# Binder design against the Sigma-24 (FecI-like) protein

The target was the Sigma-24 (FecI-like) protein from Plesiocystis pacifica.

Target sequence: MGATRRAPRLGEAFEAIYTEHFPFVWRTLLHLGVPRGVAEDAAQEVFIVVHRRLGSWDPEVSLRSWLYGICRRVASGQRRSHHRHRRKLAALPRPEDAPPPDQRVASRRDLARLHRALERLDPDTREAFLMAELEGMSFREISEATGTNPNTIYSRVRKARAAARACLASADEESTT

Starting minibinder sequence: MLRRLSRINFTPETGIEAIIEEFGFDLSDPRMRRVFARLRARAGSARNPQELIDLLDRIAEEVEEEDR

A model of the two together, with the target as the first chain:
């Protein structure tokens, strides 16, 4: 009977999730405003929670929605006391296995233009845009992850898209007429 | 979210239903009901999912401005 060979252990499932989703967690923490200087500690804290709670994760809940919810709680708590959660996973692989966000294919000029358009938006609106457009999360997933009504998520993403569109239209008009 | 829309045989009607399902819109909200009623009335000009989303965005802005 090959049941042991077919069913991965919980530790193997955790390591697969860690490897596959570390870049998502890293980007999410940065988008949530976690400074780079503490992002490694925050990511370790997220995966401490994942390791502890993976056995009770309901697979009908999107894994990205579940991970994002953990990221939000950790990011919120970083300002008070991150030392209290850090020690349990000292043996975990360090996050340098994940590509940094600034190694994306998009040109530096395009990223700077997008960043400027988004800086005028409040943090919640910018967050919703990044989750939908850069991470490819559905508005339902974002709603589940943030506890925010899907109609509100749509309104935020629409405002952010309009700001980005207005920025690009100004560049085109300057170059042509 | 564009993944779901790109998998349908696009018509304005199937595009609208896919948007509601994929985005999770709450149509018990009276403002959103008005938005989608207008979208259904005007969607005949949309030839692809992106045009439909662009139209939705414009209608949502119009409704917000009218409610101001």
């Amino acid at each position: 009977m090959g049941a042991t060979r077919r069913a991965p252990r919980l530790g193997e499932a955790f390591e697969a999730i860690y490897t596959e989703h570390f870049p998502f967690v890293w980007r999410t923490l940065l988008h949530l405003g976690v400074p780079r200087g503490v992002a490694e500690d925050a990511a370790q804290e997220v995966f401490i929670v994942v390791h502890r709670r993976l056995g009770s994760w309901d697979p009908e809940v999107s894994l990205r929605s579940w991970l994002y919810g953990i990221c939000r709680r950790v990011a919120s708590g970083q300002r008070r006391s991150h030392h209290r959660h850090r020690r349990k996973l000292a043996a975990l692989p360090r996050p340098e296995d994940a590509p940094p966000p600034d190694q994306r294919v998009a040109s530096r000029r395009d990223l700077a233009r997008l960043h400027r358009a988004l800086e005028r938006l409040d943090p919640d609106t910018r967050e919703a845009f990044l989750m939908a457009e850069l991470e490819g999360m559905s508005f339902r997933e974002i709603s589940e992850a943030t506890g925010t009504n899907p109609n509100t998520i749509y309104s935020r993403v629409r405002k952010a898209r309009a700001a980005a569109r207005a920025c690009l239209a100004s560049a085109d008009e300057e170059s042509t007429t | 979210m564009l993944r779901r829309l790109s998998r349908i045989n696009f018509t304005p009607e199937t595009g609208i239903e896919a948007i509601i399902e994929e985005f999770g819109f709450d149509l018990s909200d009276p403002r959103m009901r008005r938005v989608f009623a207008r979208l259904r009335a005007r969607a005949g000009s949309a030839r692809n999912p992106q045009e439909l989303i662009d139209l939705l965005d414009r209608i949502a802005e119009e409704v917000e401005e009218e409610d101001r």

All structures described here, and all gains, losses and ties in binding, were computed rather than measured.

## A60Q

In a word, the predicted effect of A60Q was negative. A60, in the binder's fourth helix, rested against the target's Y154 and R158, and glutamine touched the same residues. The longer, polar side chain found no new partner, so it may have added bulk without any return, although the contacts alone did not show why it fared worse. The starting design remained the running best.

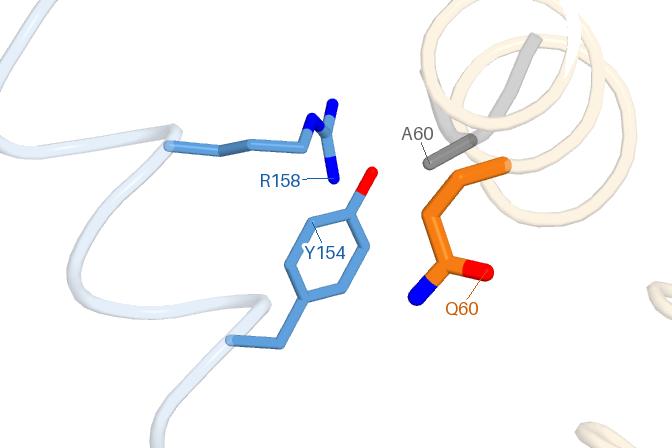
A60Q is shown beside target Y154 and R158, with the old side chain in gray, the new one in orange and the target's residues in blue. Only one of the repeated predictions is pictured each time, with dashes for its possible hydrogen bonds; a bond that most other predictions lack is treated as absent in the text.

## A60K

In the A60K variant, predicted recognition of the target was far poorer. Where alanine had fitted against target Y154 and R158, lysine left the binder without a reliable bound position, so no new contacts could be assigned. A plausible reading was that lysine added length, as glutamine had, and also brought a positive charge next to that of R158. Alanine stayed.

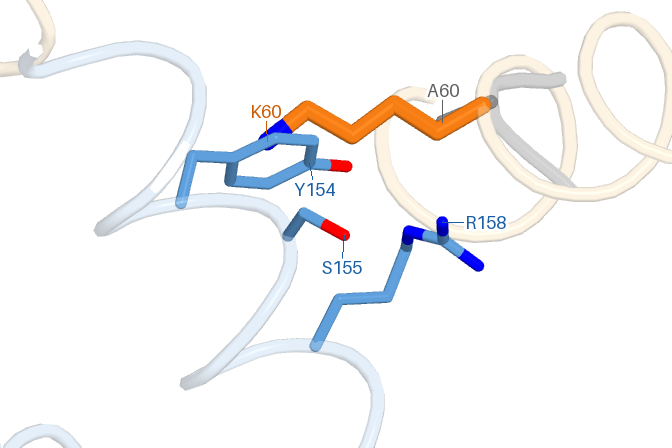
The A60K variant is laid onto the earlier design's pose, near target Y154, S155 and R158.

## E61D

Relative to the running best, E61D gave an about equivalent predicted binder. E61, in the binder's fourth helix, formed a salt bridge with target R158, and aspartate preserved it despite being one methylene shorter. The long, flexible arginine could apparently meet a carboxylate at either reach. The replacement was not carried forward.

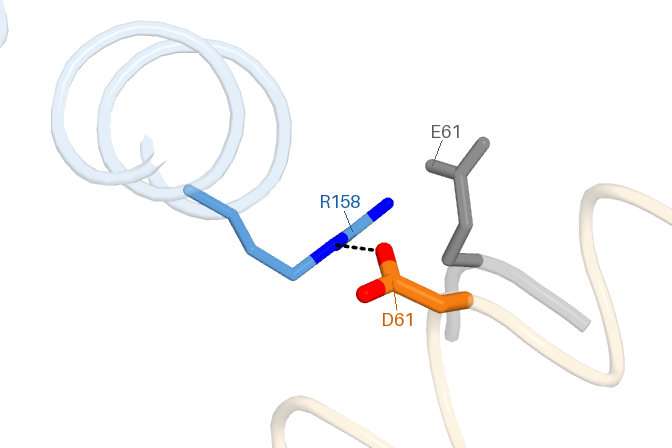
E61D is shown with target R158.

## D57L

Applied to this binder, D57L was predicted to be highly detrimental to binding. From the fourth helix, D57 hydrogen-bonded to target Y154 through side chain and backbone, lay against R158 and formed a salt bridge with R161. The leucine variant could not be placed on the target with confidence. Leucine resembles aspartate in shape, but its side chain has neither charge nor hydrogen-bonding groups, which probably made it a poor match for this arginine-rich patch. D57 was retained.

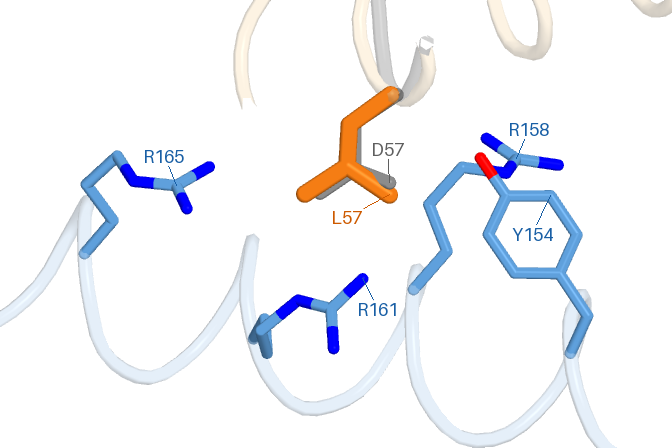
The D57L variant is overlaid on the earlier design's pose, with target Y154, R158, R161 and R165.

## A60V

The one-word prediction for A60V was "worse." Valine still lay against target Y154 and R158, as alanine had. Since polar, charged and now nonpolar replacements had all lost ground, the simplest inference was that this position had little room beyond a methyl group. Valine's lower helix propensity may have added to the cost. The running best kept alanine.

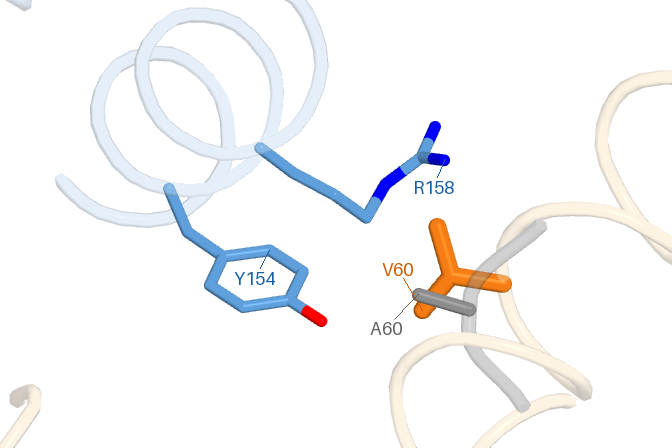
A60V is shown against target Y154 and R158.

## F23I

In the F23I variant, modelled recognition of the target was essentially intact. F23, in the binder's second helix, leaned on target F139, and isoleucine did likewise. An aromatic ring therefore seemed unnecessary here, since a branched aliphatic side chain could supply comparable nonpolar contact. With no clear gain, the replacement was set aside.

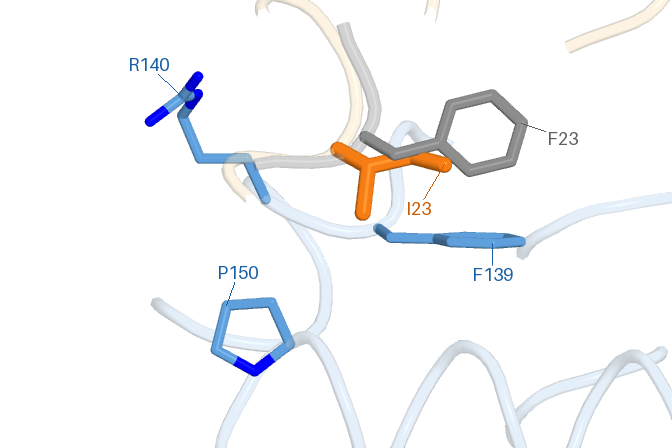
F23I is shown near target F139, R140 and P150.

## L56K

Compared with the running best, L56K made a far poorer predicted binder. L56, in the fourth helix, nestled against target Y154 and also hydrogen-bonded to it through the backbone. With lysine, no dependable arrangement of the complex emerged. A charged side chain may have spoiled the nonpolar seat for the tyrosine ring, or disturbed the binder's own packing. Leucine stayed in place.

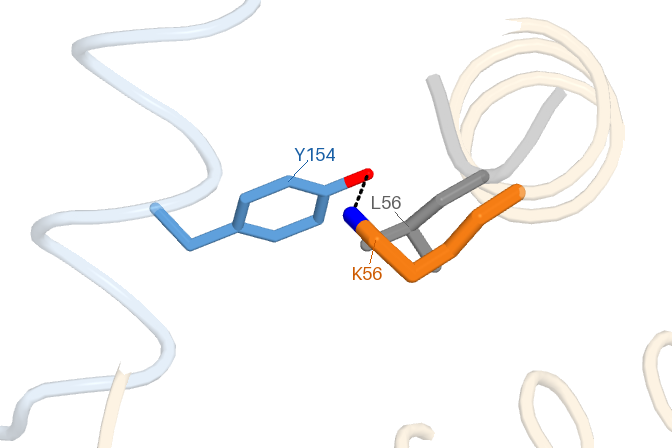
L56K is shown with target Y154.

## R38K

R38K was predicted to be neutral for binding the target. Neither arginine nor lysine at this position in the binder's third helix made a lasting contact with the target. The exchange also preserved the positive charge, consistent with its lack of effect. It was not adopted.

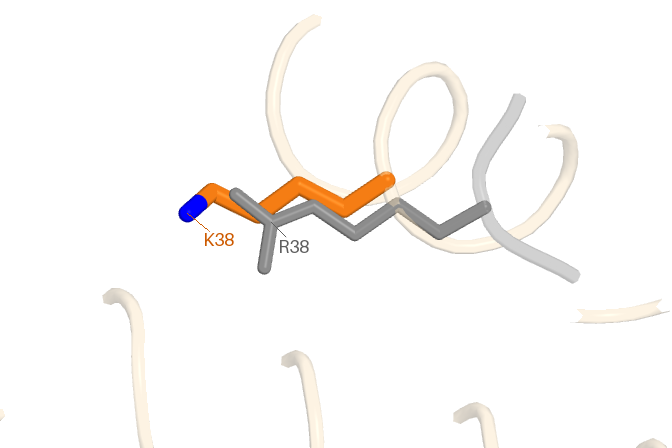
R38K is shown with no target residue close enough to be drawn.

## F23V

Summed up in a word, the prediction for F23V was "better." Valine kept the contact that phenylalanine had made from the second helix to target F139, while elsewhere binder D57 lost its salt bridge with target R161. These contacts did not explain the gain. Because isoleucine had been neutral, one possibility was that the still smaller valine let this part of the binder settle more comfortably. The F23V variant became the running best.

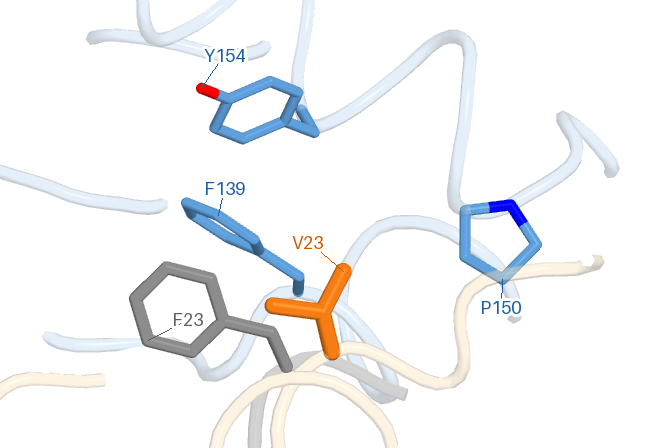
F23V is shown among target F139, P150 and Y154.

## D29E

With D29E added to the V23 design, computed recognition of the target was about unchanged. D29, in the loop between the binder's second and third helices, hydrogen-bonded to target N151, and glutamate maintained that bond. The loop seemed able to absorb the extra length. Binder E64 also gained a hydrogen bond to target S155, without evident benefit. The replacement was not kept.

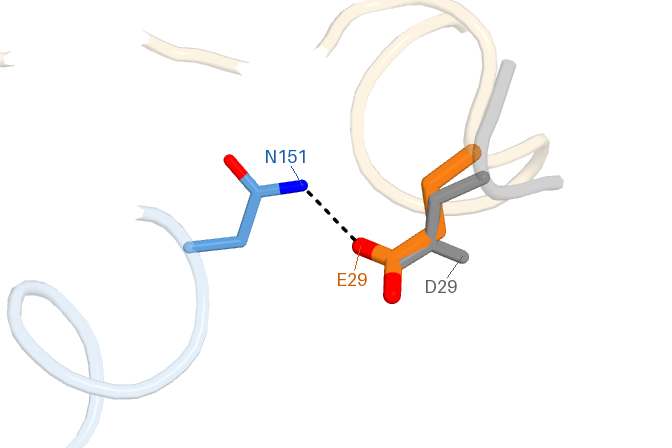
D29E is shown beside target N151.

## N9D

Against the running best, N9D yielded a binder of similar predicted strength. Position 9 lay in a binder loop and had no persistent target contact as either asparagine or aspartate. Elsewhere, binder M1 came to rest on target F139, and binder E64 formed a salt bridge with target K159. As with D29E, additional contacts did not amount to a better design, and N9 was retained.

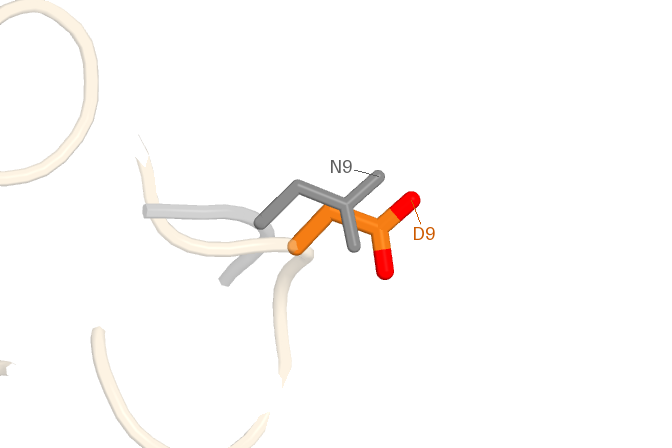
N9D is shown without target residues, as none lies near enough.

## M32I

Applied to the running best, M32I was predicted to be neutral for binding. M32, in the binder's third helix, sat against target N151, and isoleucine took over that contact. Simple packing against the asparagine apparently required neither methionine's sulfur nor its flexibility. The running best did not change.

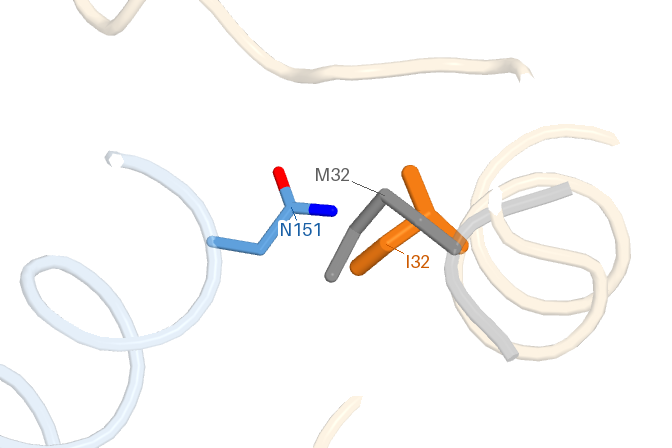
M32I is shown next to target N151.

## V23Q

In short, the prediction for V23Q was "far better." Valine had touched only target F139. Glutamine lay against both S138 and F139 and hydrogen-bonded to the backbone of F139, while its own backbone bonded to that of target R140. The changes spread further: binder F25 gained contact with target F139, binder D26 gained a hydrogen bond to target N149, and binder D57 recovered its salt bridge with target R161.

The likely explanation was that this site offered a polar backbone group that the side chains of phenylalanine, isoleucine and valine could not use. Glutamine could pack with its methylenes and bond with its amide, perhaps seating the neighboring loop better as well. This variant became the running best.

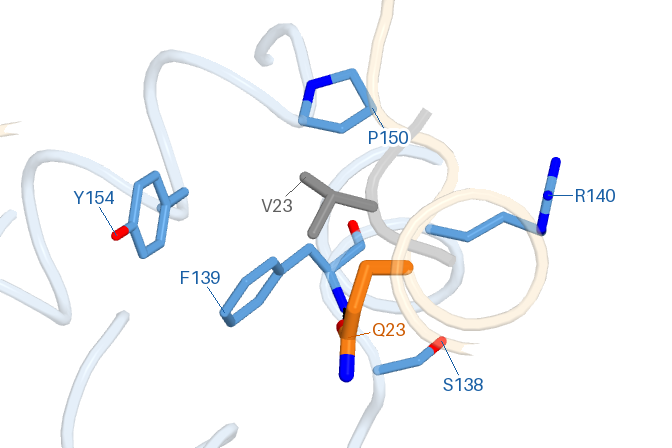
V23Q is shown with target S138, F139, R140, P150 and Y154.

## D57Y

In the D57Y variant of the Q23 design, predicted recognition of the target was much poorer. Aspartate in the fourth helix had hydrogen-bonded to target Y154, touched R158 and paired with the charge of R161. Tyrosine reached the same residues but merely packed against them. Binder M32 gained contact with target Y154, whereas binder L56 lost it, and the bond from binder D26 to target N149 disappeared.

Together with D57L, this suggested a need for a compact, polar, preferably acidic side chain. The salt bridge alone was unlikely to be the whole reason, since F23V had improved while losing it. D57 was kept.

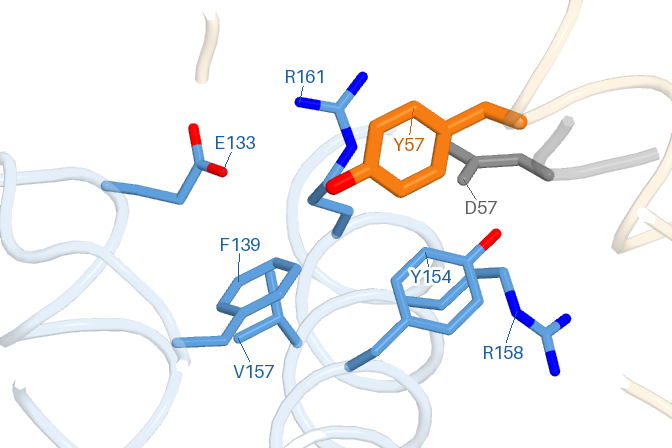
D57Y is shown among target E133, F139, Y154, V157, R158 and R161.

## Q50L

Relative to the running best, Q50L left predicted binding about the same. Although position 50 belonged to the binder's fourth helix, which supplied much of the interface, neither glutamine nor leucine engaged the target consistently. The added nonpolar surface seemed to find no partner, and the replacement was dropped.

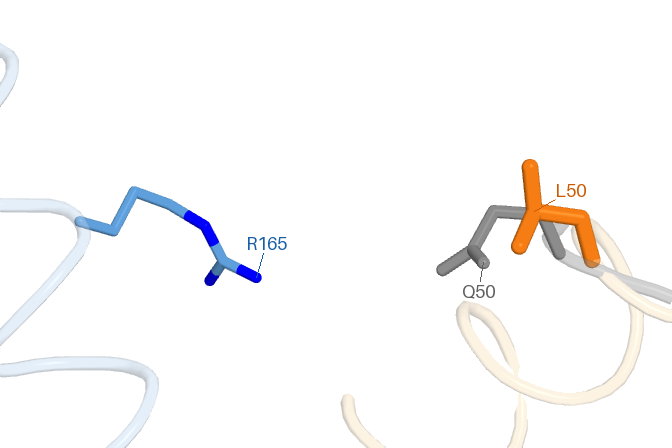
Q50L is shown with target R165.

## Q23M

Q23M was predicted to be detrimental to binding the target. Methionine at this second-helix position still touched target F139, but it gave up the contact with S138 and the hydrogen bonds to the backbones of F139 and R140. Binder E21 also lost its backbone hydrogen bond to target R140. Methionine has roughly glutamine's length and flexibility without the amide, so the result supported the inference that hydrogen bonding, more than reach, lay behind glutamine's advantage. Q23 stayed.

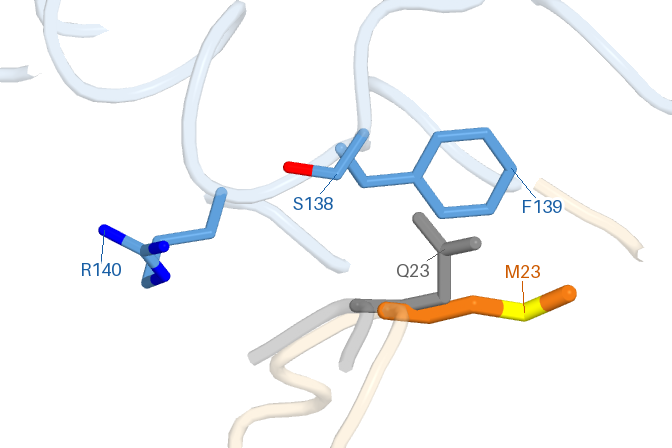
Q23M is shown beside target S138, F139 and R140.

## R4E

For R4E, the computed outcome in a word was "neutral." This position in the binder's first helix held no stable target contact before or after the charge reversal. Although the target site was rich in arginine, extra negative charge without a direct partner appeared to offer little. R4 was retained.

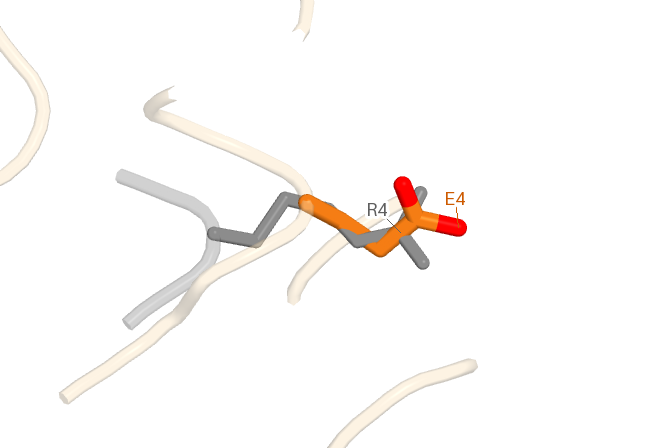
R4E is shown with no target residue within drawing range.

## E21N

In the E21N variant, predicted recognition of the target was preserved. E21, in the binder's second helix, hydrogen-bonded to target R140 through its backbone, and asparagine did the same. A main-chain bond does not require a particular side-chain charge, which probably explained the tolerance. The replacement was not carried forward.

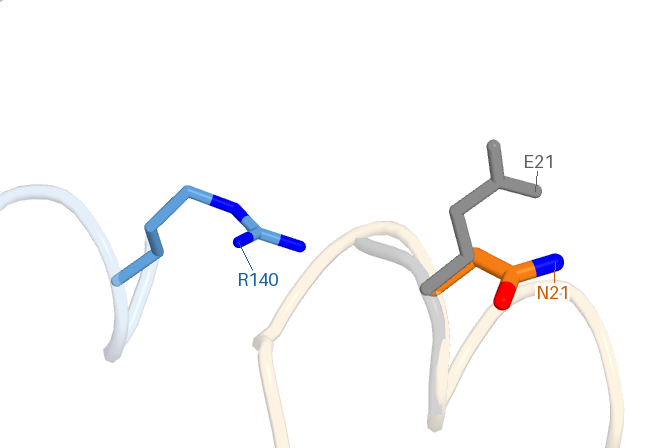
E21N is shown next to target R140.

## The final design: F23Q

The best design overall differed from the start only by F23Q, reached through F23V and then V23Q. It was predicted to bind far better than the starting design, and its interface was modelled with confidence.

Final sequence: MLRRLSRINFTPETGIEAIIEEQGFDLSDPRMRRVFARLRARAGSARNPQELIDLLDRIAEEVEEEDR

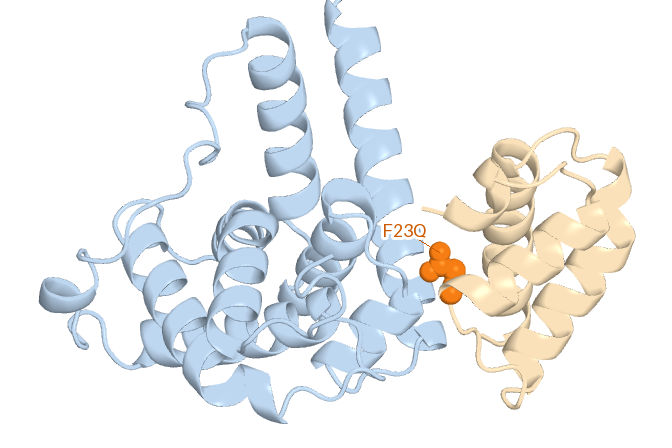
The whole final complex is shown with the target in pale blue, the binder in pale orange and the side chain changed by F23Q as orange spheres.

## What the predictions favored for this target

At the target's S138, F139 and R140, the predictions favored a side chain able both to pack and to hydrogen-bond to the backbone. Glutamine was the best residue tried at binder position 23, and the nonpolar alternatives all missed that bond. Nearby, binder F25 lay against target F139 and Y154, although it was never varied.

Around the target's Y154, R158 and R161, they favored a fourth helix carrying nonpolar L56, acidic D57 and small A60. The replacements to avoid were lysine at 56, leucine or tyrosine at 57, and larger side chains at 60, especially lysine. Binder E61 and E64 paired with target R158, and binder D54 with target R165. Aspartate served about equally well at 61, while the need for acids at 54 and 64 went untested.

At the target's N149 and N151, the modelled interface drew on hydrogen bonds from binder D26 and D29 and packing from M32, with glutamate tolerated at 29 and isoleucine at 32. The replacements tried at binder positions 4, 9, 21, 38 and 50 made little difference. Overall, the predictions favored keeping Q23, L56, D57 and A60, with acidic side chains placed where they could directly meet the target's arginines.